# Design review: a nanobody against arsenate reductase

This site on arsenate reductase from Pseudomonadota poses a problem of mixed chemistry. A helix end, a loop, short stretches of strand and both chain termini lie together, placing charged side chains and exposed backbone beside nonpolar groups. A binder has to cover this surface while compensating the polar groups for the water they lose.

Target sequence: MTMILYGISNCDTVKKARRWLDEQGVAYRFHDVRKDGLDAVRLQGWIDALGWEKLLNKAGTTFRKLPEAQKEGLDAASAKALMLDQPAMIRRPVVEAGGDVSVGFSAADWQARFAA

Starting nanobody: DVQLVESGGGLVQAGGSLRLSCAASGYNFQFRNMYWGRQAPGKGREWVSGISFDGSDTAYASSVKGRFTISRDNAKNTLYLQMNNLKPEDTALYYCAKRKSQLSKTLDYWGQGTQVTVSS

The two are predicted to dock like this:
Amino acid sequence: MTMILYGISNCDTVKKARRWLDEQGVAYRFHDVRKDGLDAVRLQGWIDALGWEKLLNKAGTTFRKLPEAQKEGLDAASAKALMLDQPAMIRRPVVEAGGDVSVGFSAADWQARFAA
Amino acid sequence: DVQLVESGGGLVQAGGSLRLSCAASGYNFQFRNMYWGRQAPGKGREWVSGISFDGSDTAYASSVKGRFTISRDNAKNTLYLQMNNLKPEDTALYYCAKRKSQLSKTLDYWGQGTQVTVSS
């Protein structure tokens, strides 16, 4: 059984999500995608489950700093290449739990899914 | 309602073995670290062993290390304690436990317990 939280450890949203889990007594493993990397097969699995549009953070500075040619005509393959090269462009946290995957932190949703 | 129901206790001769079970319900057992504690007559509660939610990490009090083995079956929502080479000082009420918050330094929820009595 899995419970893995993926993100970047000093990101405010990730810290908020981890504090919530800790306060609720929900145990998990944490994977820092910048420090520890991200497997291409795993990222493909997330894209298959969620869609690349939900995963790619276009609002962040990492994406906005890209050359314009790289931002044009995005599809699943090109978005995947960007996210593998710079994991900071992946929206966070990503949660793998019990065979399911989700992105983002929602206390209401997580209460129903993880907390008793 | 959260329920932790221990079983498998009994009377055993010194040097013997028992296997305790803890059936858990009313919460997401698979996402919680779980613990065994015990309370001997006239004494406070004592931590015995702990196991991570995925079973990958275990820890033991020095008094039981090498003799007791904690395990869990997340498909059955059950926690186990295999107790070997039992000693009279192991006589206690044994209970499984969890924390309400990982920030707590103490266990805050317990079952009613199962009695283990080890005779000389």

All structures and outcomes here are computed, so they describe how good an interface is predicted to be, with no experiment behind them. Each candidate makes one change to the parent, the best design up to that point.

## The CDR1 and CDR2 face

The first candidate makes the binder change D54G, which is predicted to be strongly unfavorable. In the parent, D54 in CDR2 forms a salt bridge with R29 on a target strand. Glycine removes the carboxylate and loosens the backbone, either of which could explain why the candidate has no reliable placement on the target.

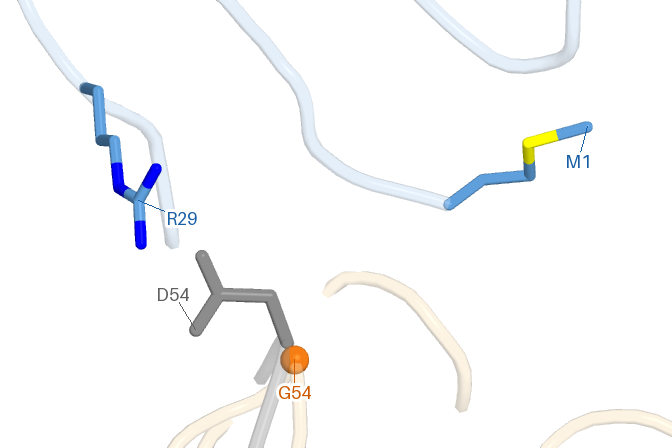
D54G is shown with the old side chain in gray, the new residue in orange, and target M1 and R29 in blue. The close-ups each come from a single predicted structure, whose polar contacts are dashed; the text counts only contacts that most of the models share.

Predicted engagement of the target by the Y27D variant wanes sharply. Binder Y27 in CDR1 rests against A116, the target's last residue, and with aspartate no convincing complex emerges. A short, charged side chain is probably a poor substitute for a ring against alanine.

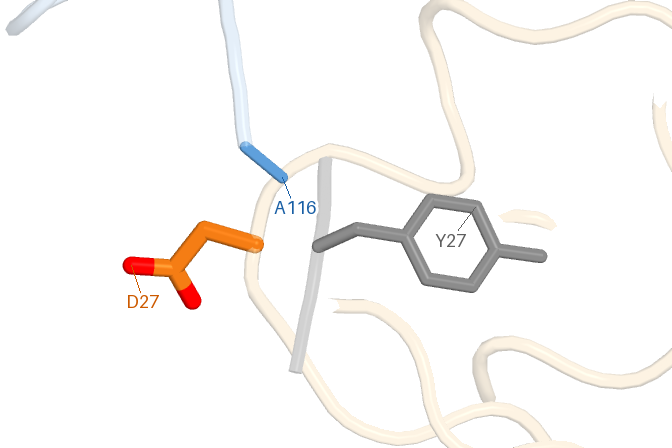
Y27D is overlaid on the parent's pose beside target A116.

With F31S, the binder likely ranks far below the parent. F31 in CDR1 sits among target M3, V26 and F114, while its backbone hydrogen-bonds to that of target A27. Serine could still make the backbone bond but cannot cover the nonpolar patch, which may be why the binding mode becomes uncertain.

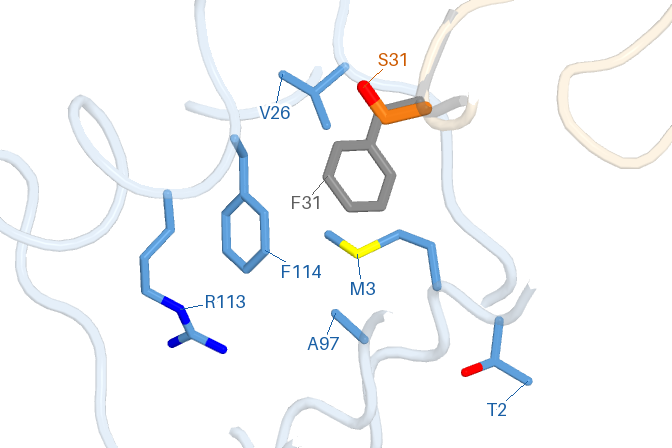
F31S is overlaid on the parent's pose among target T2, M3, V26, A97, R113 and F114.

R32H, also in CDR1, is modelled as highly unfavorable. The parent's arginine lies against target G25 and hydrogen-bonds to the backbone of Q24 and G25, where the helix ends. Histidine is shorter and mostly neutral, so it plausibly cannot reproduce these bonds, and the candidate finds no dependable position.

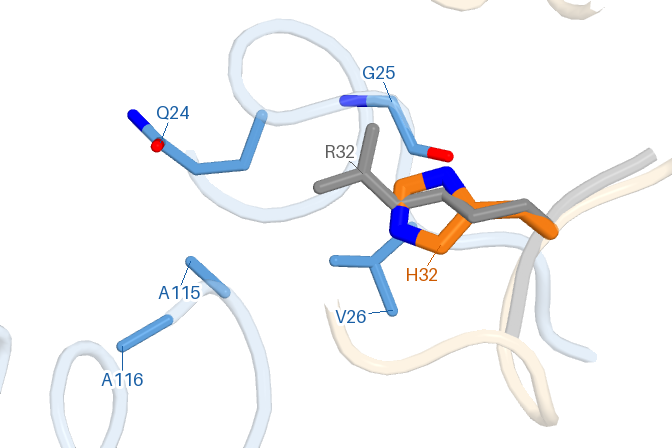
R32H is shown with target Q24, G25, V26, A115 and A116.

Computed engagement falls steeply for the D54W variant. The binder gives up the charge that pairs with target R29, and its placement is unresolved. An indole can stack against arginine, but that option does not appear to replace the salt bridge here.

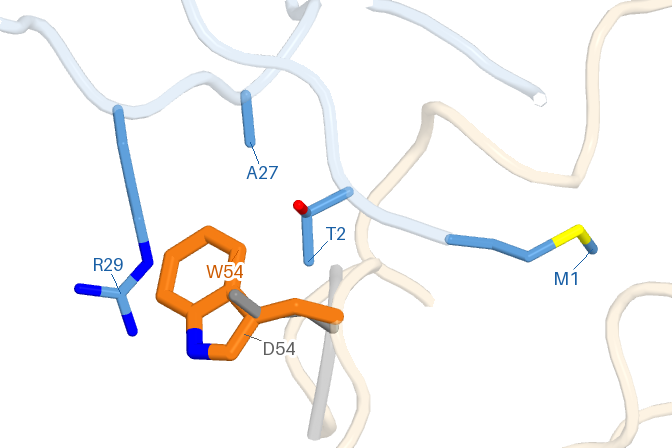
D54W is shown with target M1, T2, A27 and R29.

## The helix end and the C-terminal rim

With S101Y, the binder is expected to rank well below the parent. S101 in CDR3 hydrogen-bonds to the backbone of target D22 and touches E23. Tyrosine carries its hydroxyl much farther out and may crowd the helix, although there is no trustworthy complex in which to check this.

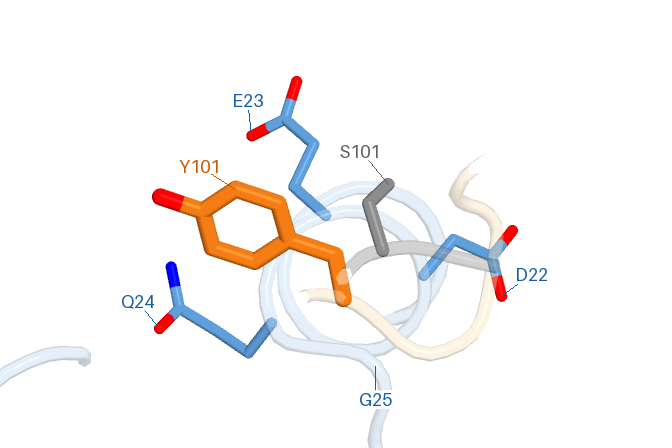
S101Y is overlaid on the parent's pose near target D22, E23, Q24 and G25.

G26I is predicted to be unfavorable. Binder G26 in CDR1 only grazes target A116, so its contacts do not explain why the isoleucine candidate lacks a settled position. The loop may need glycine's backbone freedom. The starting design remains the parent.

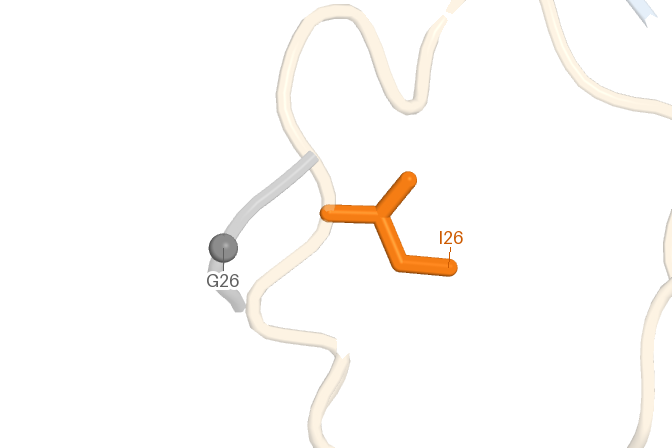
G26I is overlaid on the parent's pose, with no target residue near enough to draw.

Predicted engagement by the Q102N variant intensifies greatly, and it becomes the parent. Q102 in CDR3 lies against target D22 and G25 and shares a backbone hydrogen bond with D22. Asparagine keeps these contacts, adding hydrogen bonds to D22 and to the backbone of target V26. The side chain is one methylene shorter, which apparently puts the same amide where its partners can reach it.

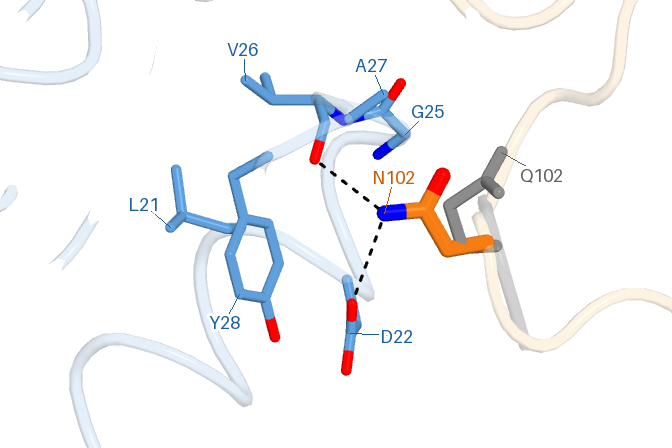
Q102N is shown with target L21, D22, G25, V26, A27 and Y28.

## The strands and the N-terminus

With F53V, the binder likely falls far below its new parent. F53 in CDR2 spans target M3, A27, Y28 and R29, whereas valine meets only T2. Elsewhere, binder F31 gains a contact with target A97, binder D54 replaces Q30 against target M1, and binder S52 and D54 lose their bonds to R29. This rearrangement suggests that the ring helps hold its neighbors in register.

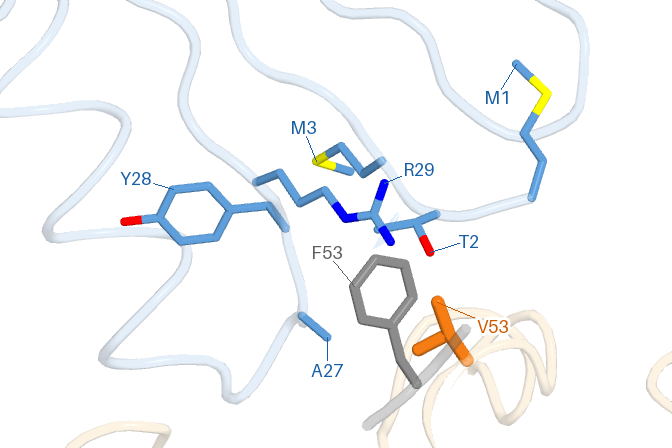
F53V is shown with target M1, T2, M3, A27, Y28 and R29.

F53W is computed to be very unfavorable. The parent's phenyl ring fits against target M3 and A27 through R29, but the larger indole yields no credible bound arrangement. Taken with valine, this suggests a need for a particular size and shape as well as nonpolar character.

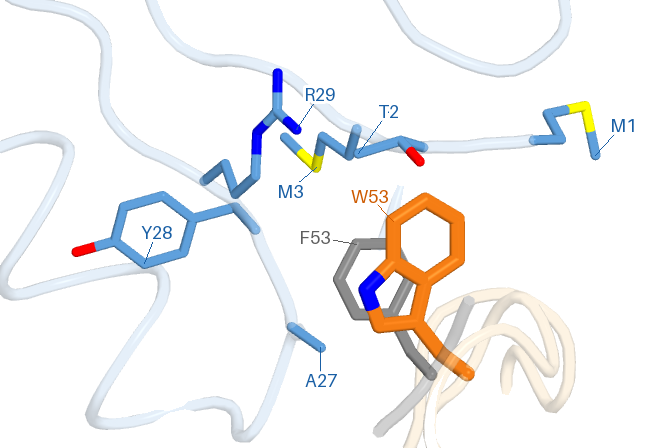
F53W is shown with target M1, T2, M3, A27, Y28 and R29.

Modelled engagement by the D54S variant drops markedly. Serine is small and can hydrogen-bond, but it cannot keep the salt bridge to target R29, and the binder's position is left in doubt. Lost charge is the simplest explanation shared with glycine and tryptophan.

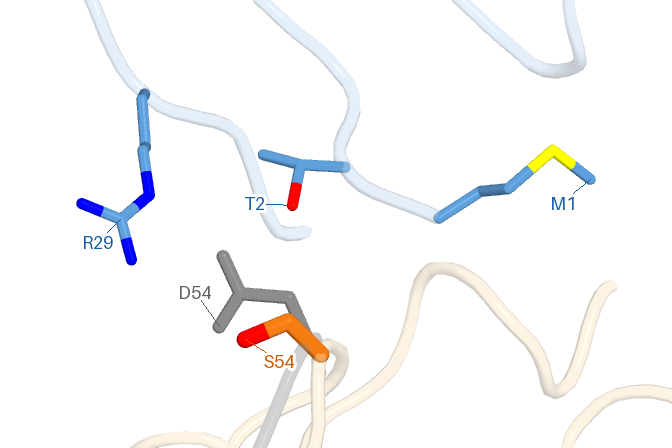
D54S is shown with target M1, T2 and R29.

With Q30F, the binder likely ranks above the parent, and the change is carried forward with Q102N. Q30 in CDR1 touches target M1, while phenylalanine covers both M1 and T2. A nonpolar ring suits methionine, and the broader contact seems to outweigh the loss of a hydrogen bond from binder N28 to the backbone of target F114.

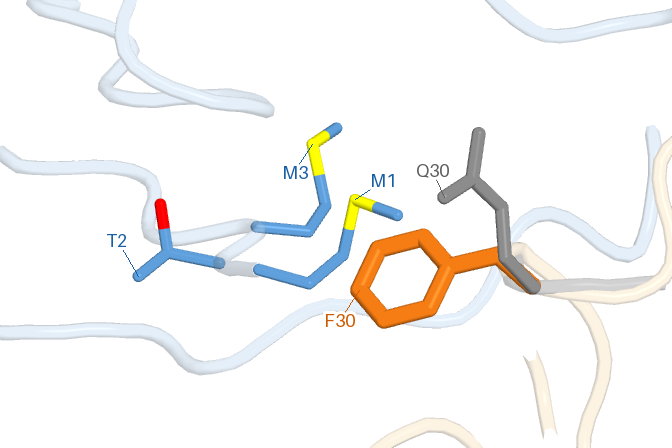
Q30F is shown with target M1, T2 and M3.

## Around target D22 and R29

L103Y is predicted to be strongly unfavorable. L103 in CDR3 leans on target D22. Tyrosine reaches E23 as well, but binder S101 loses its hydrogen bond to the D22 backbone. The larger ring may displace the loop, trading a well-placed bond for less useful surface contact.

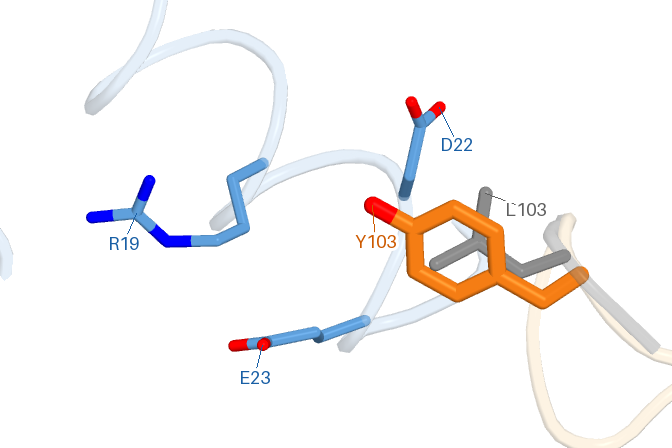
L103Y is shown with target R19, D22 and E23.

Expected engagement by the D54K variant weakens severely. Lysine puts a positive charge where the parent's aspartate pairs with target R29, and no reliable complex results. Repulsion may contribute, but the missing carboxylate could alone account for every substitution tried here.

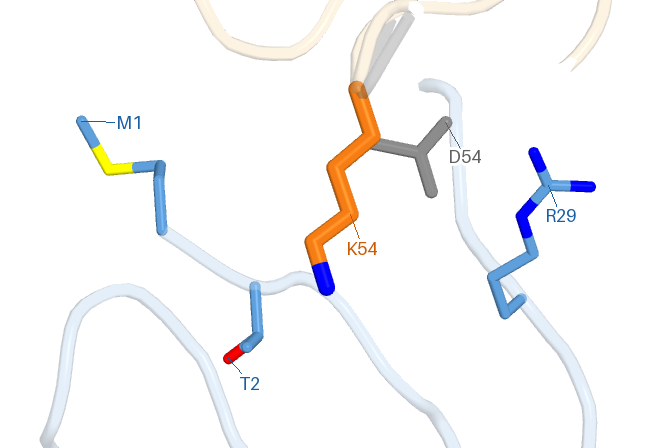
D54K is overlaid on the parent's pose near target M1, T2 and R29.

With F53D, the binder is predicted to rank far beneath the parent. The ring that covers target M3, A27, Y28 and R29 is gone, and the candidate cannot be placed with confidence. Any attraction to R29 apparently fails to repay the lost fit and the cost of bringing a charge near nonpolar groups.

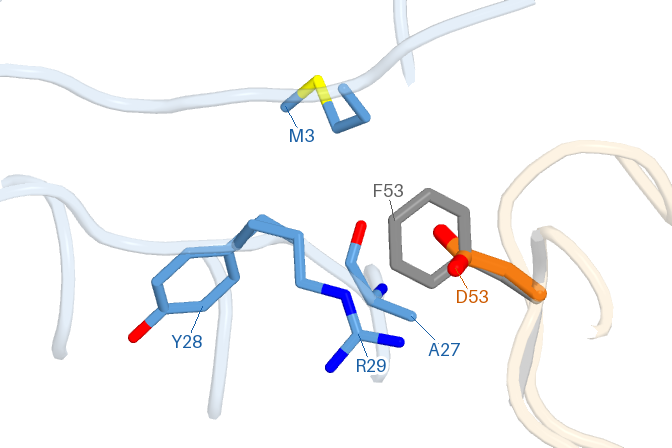
F53D is overlaid on the parent's pose with target M3, A27, Y28 and R29.

S56R is modelled as favorable and joins Q30F and Q102N in the parent. S56 in CDR2 hydrogen-bonds to target R29, whereas arginine brings a like charge close to it. These contacts do not explain the gain. Binder D54 and D57 may soften the repulsion, but that would explain only why the arginine is tolerated.

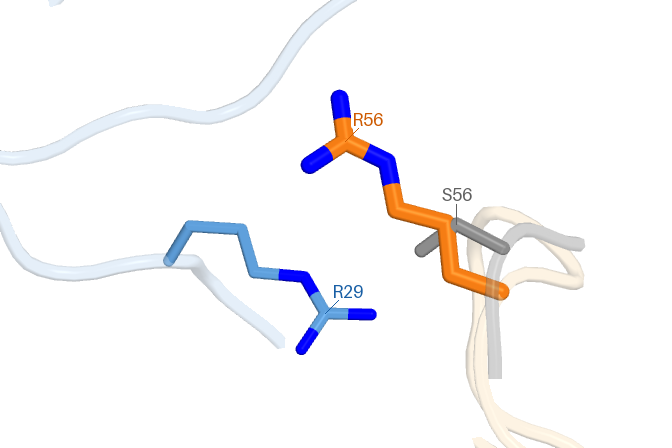
S56R is shown with target R29.

Predicted engagement by the N102L variant declines sharply, so asparagine stays. Leucine is similar in size but cannot make the side-chain hydrogen bonds to target D22 and the V26 backbone, and its binding mode is uncertain. Together with the glutamine result, this points to a need for both polarity and short reach.

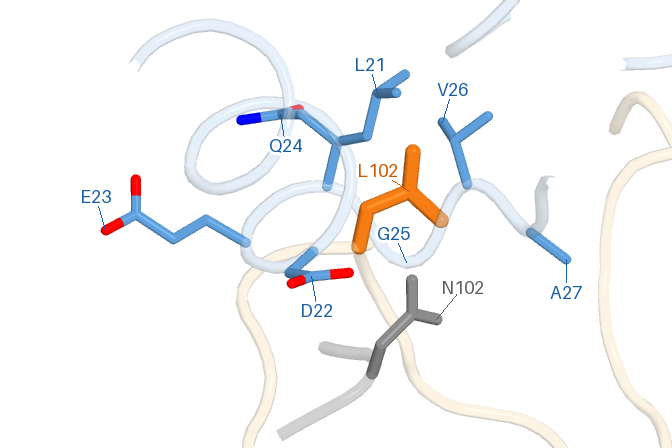
N102L is overlaid on the parent's pose beside target L21, D22, E23, Q24, G25, V26 and A27.

## The whole interface

The best design overall carries Q30F, S56R and Q102N. It is predicted to bind far better than the start, and its interface is modelled with confidence.

Final nanobody: DVQLVESGGGLVQAGGSLRLSCAASGYNFFFRNMYWGRQAPGKGREWVSGISFDGRDTAYASSVKGRFTISRDNAKNTLYLQMNNLKPEDTALYYCAKRKSNLSKTLDYWGQGTQVTVSS

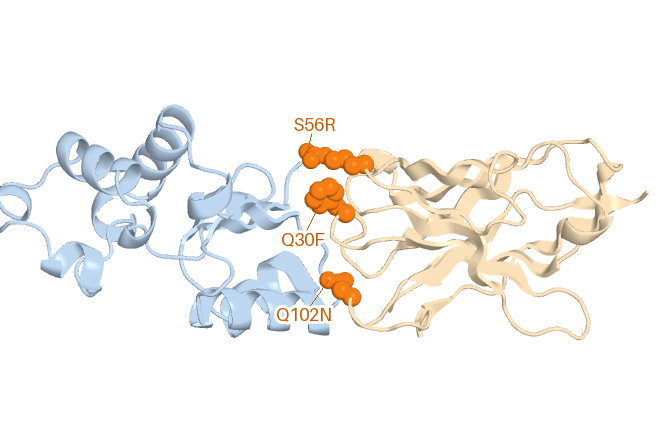
The final complex is shown with the target in pale blue, the binder in pale orange, and the side chains that differ from the start as orange spheres.

The predictions favor phenylalanine at binder positions 31 and 53, over the patch around target M3, and at position 30 against the N-terminus. They favor aspartate at binder position 54 to pair with target R29, which binder S52 and D57 also contact, though neither is varied here. Around the target's helix end they favor hydrogen-bonding side chains of suitable reach: binder R32, S101 and N102, with L103 beside them. Binder G26 and Y27 are preferred to the replacements tried, and R56 is preferred to serine without a clear structural reason.

The predictions argue against removing the charge at binder position 54, giving up the rings at 27 or 31, or making 53 smaller, larger or acidic. They also disfavor isoleucine at 26, histidine at 32, tyrosine at 101 or 103, and a longer or nonpolar side chain at 102.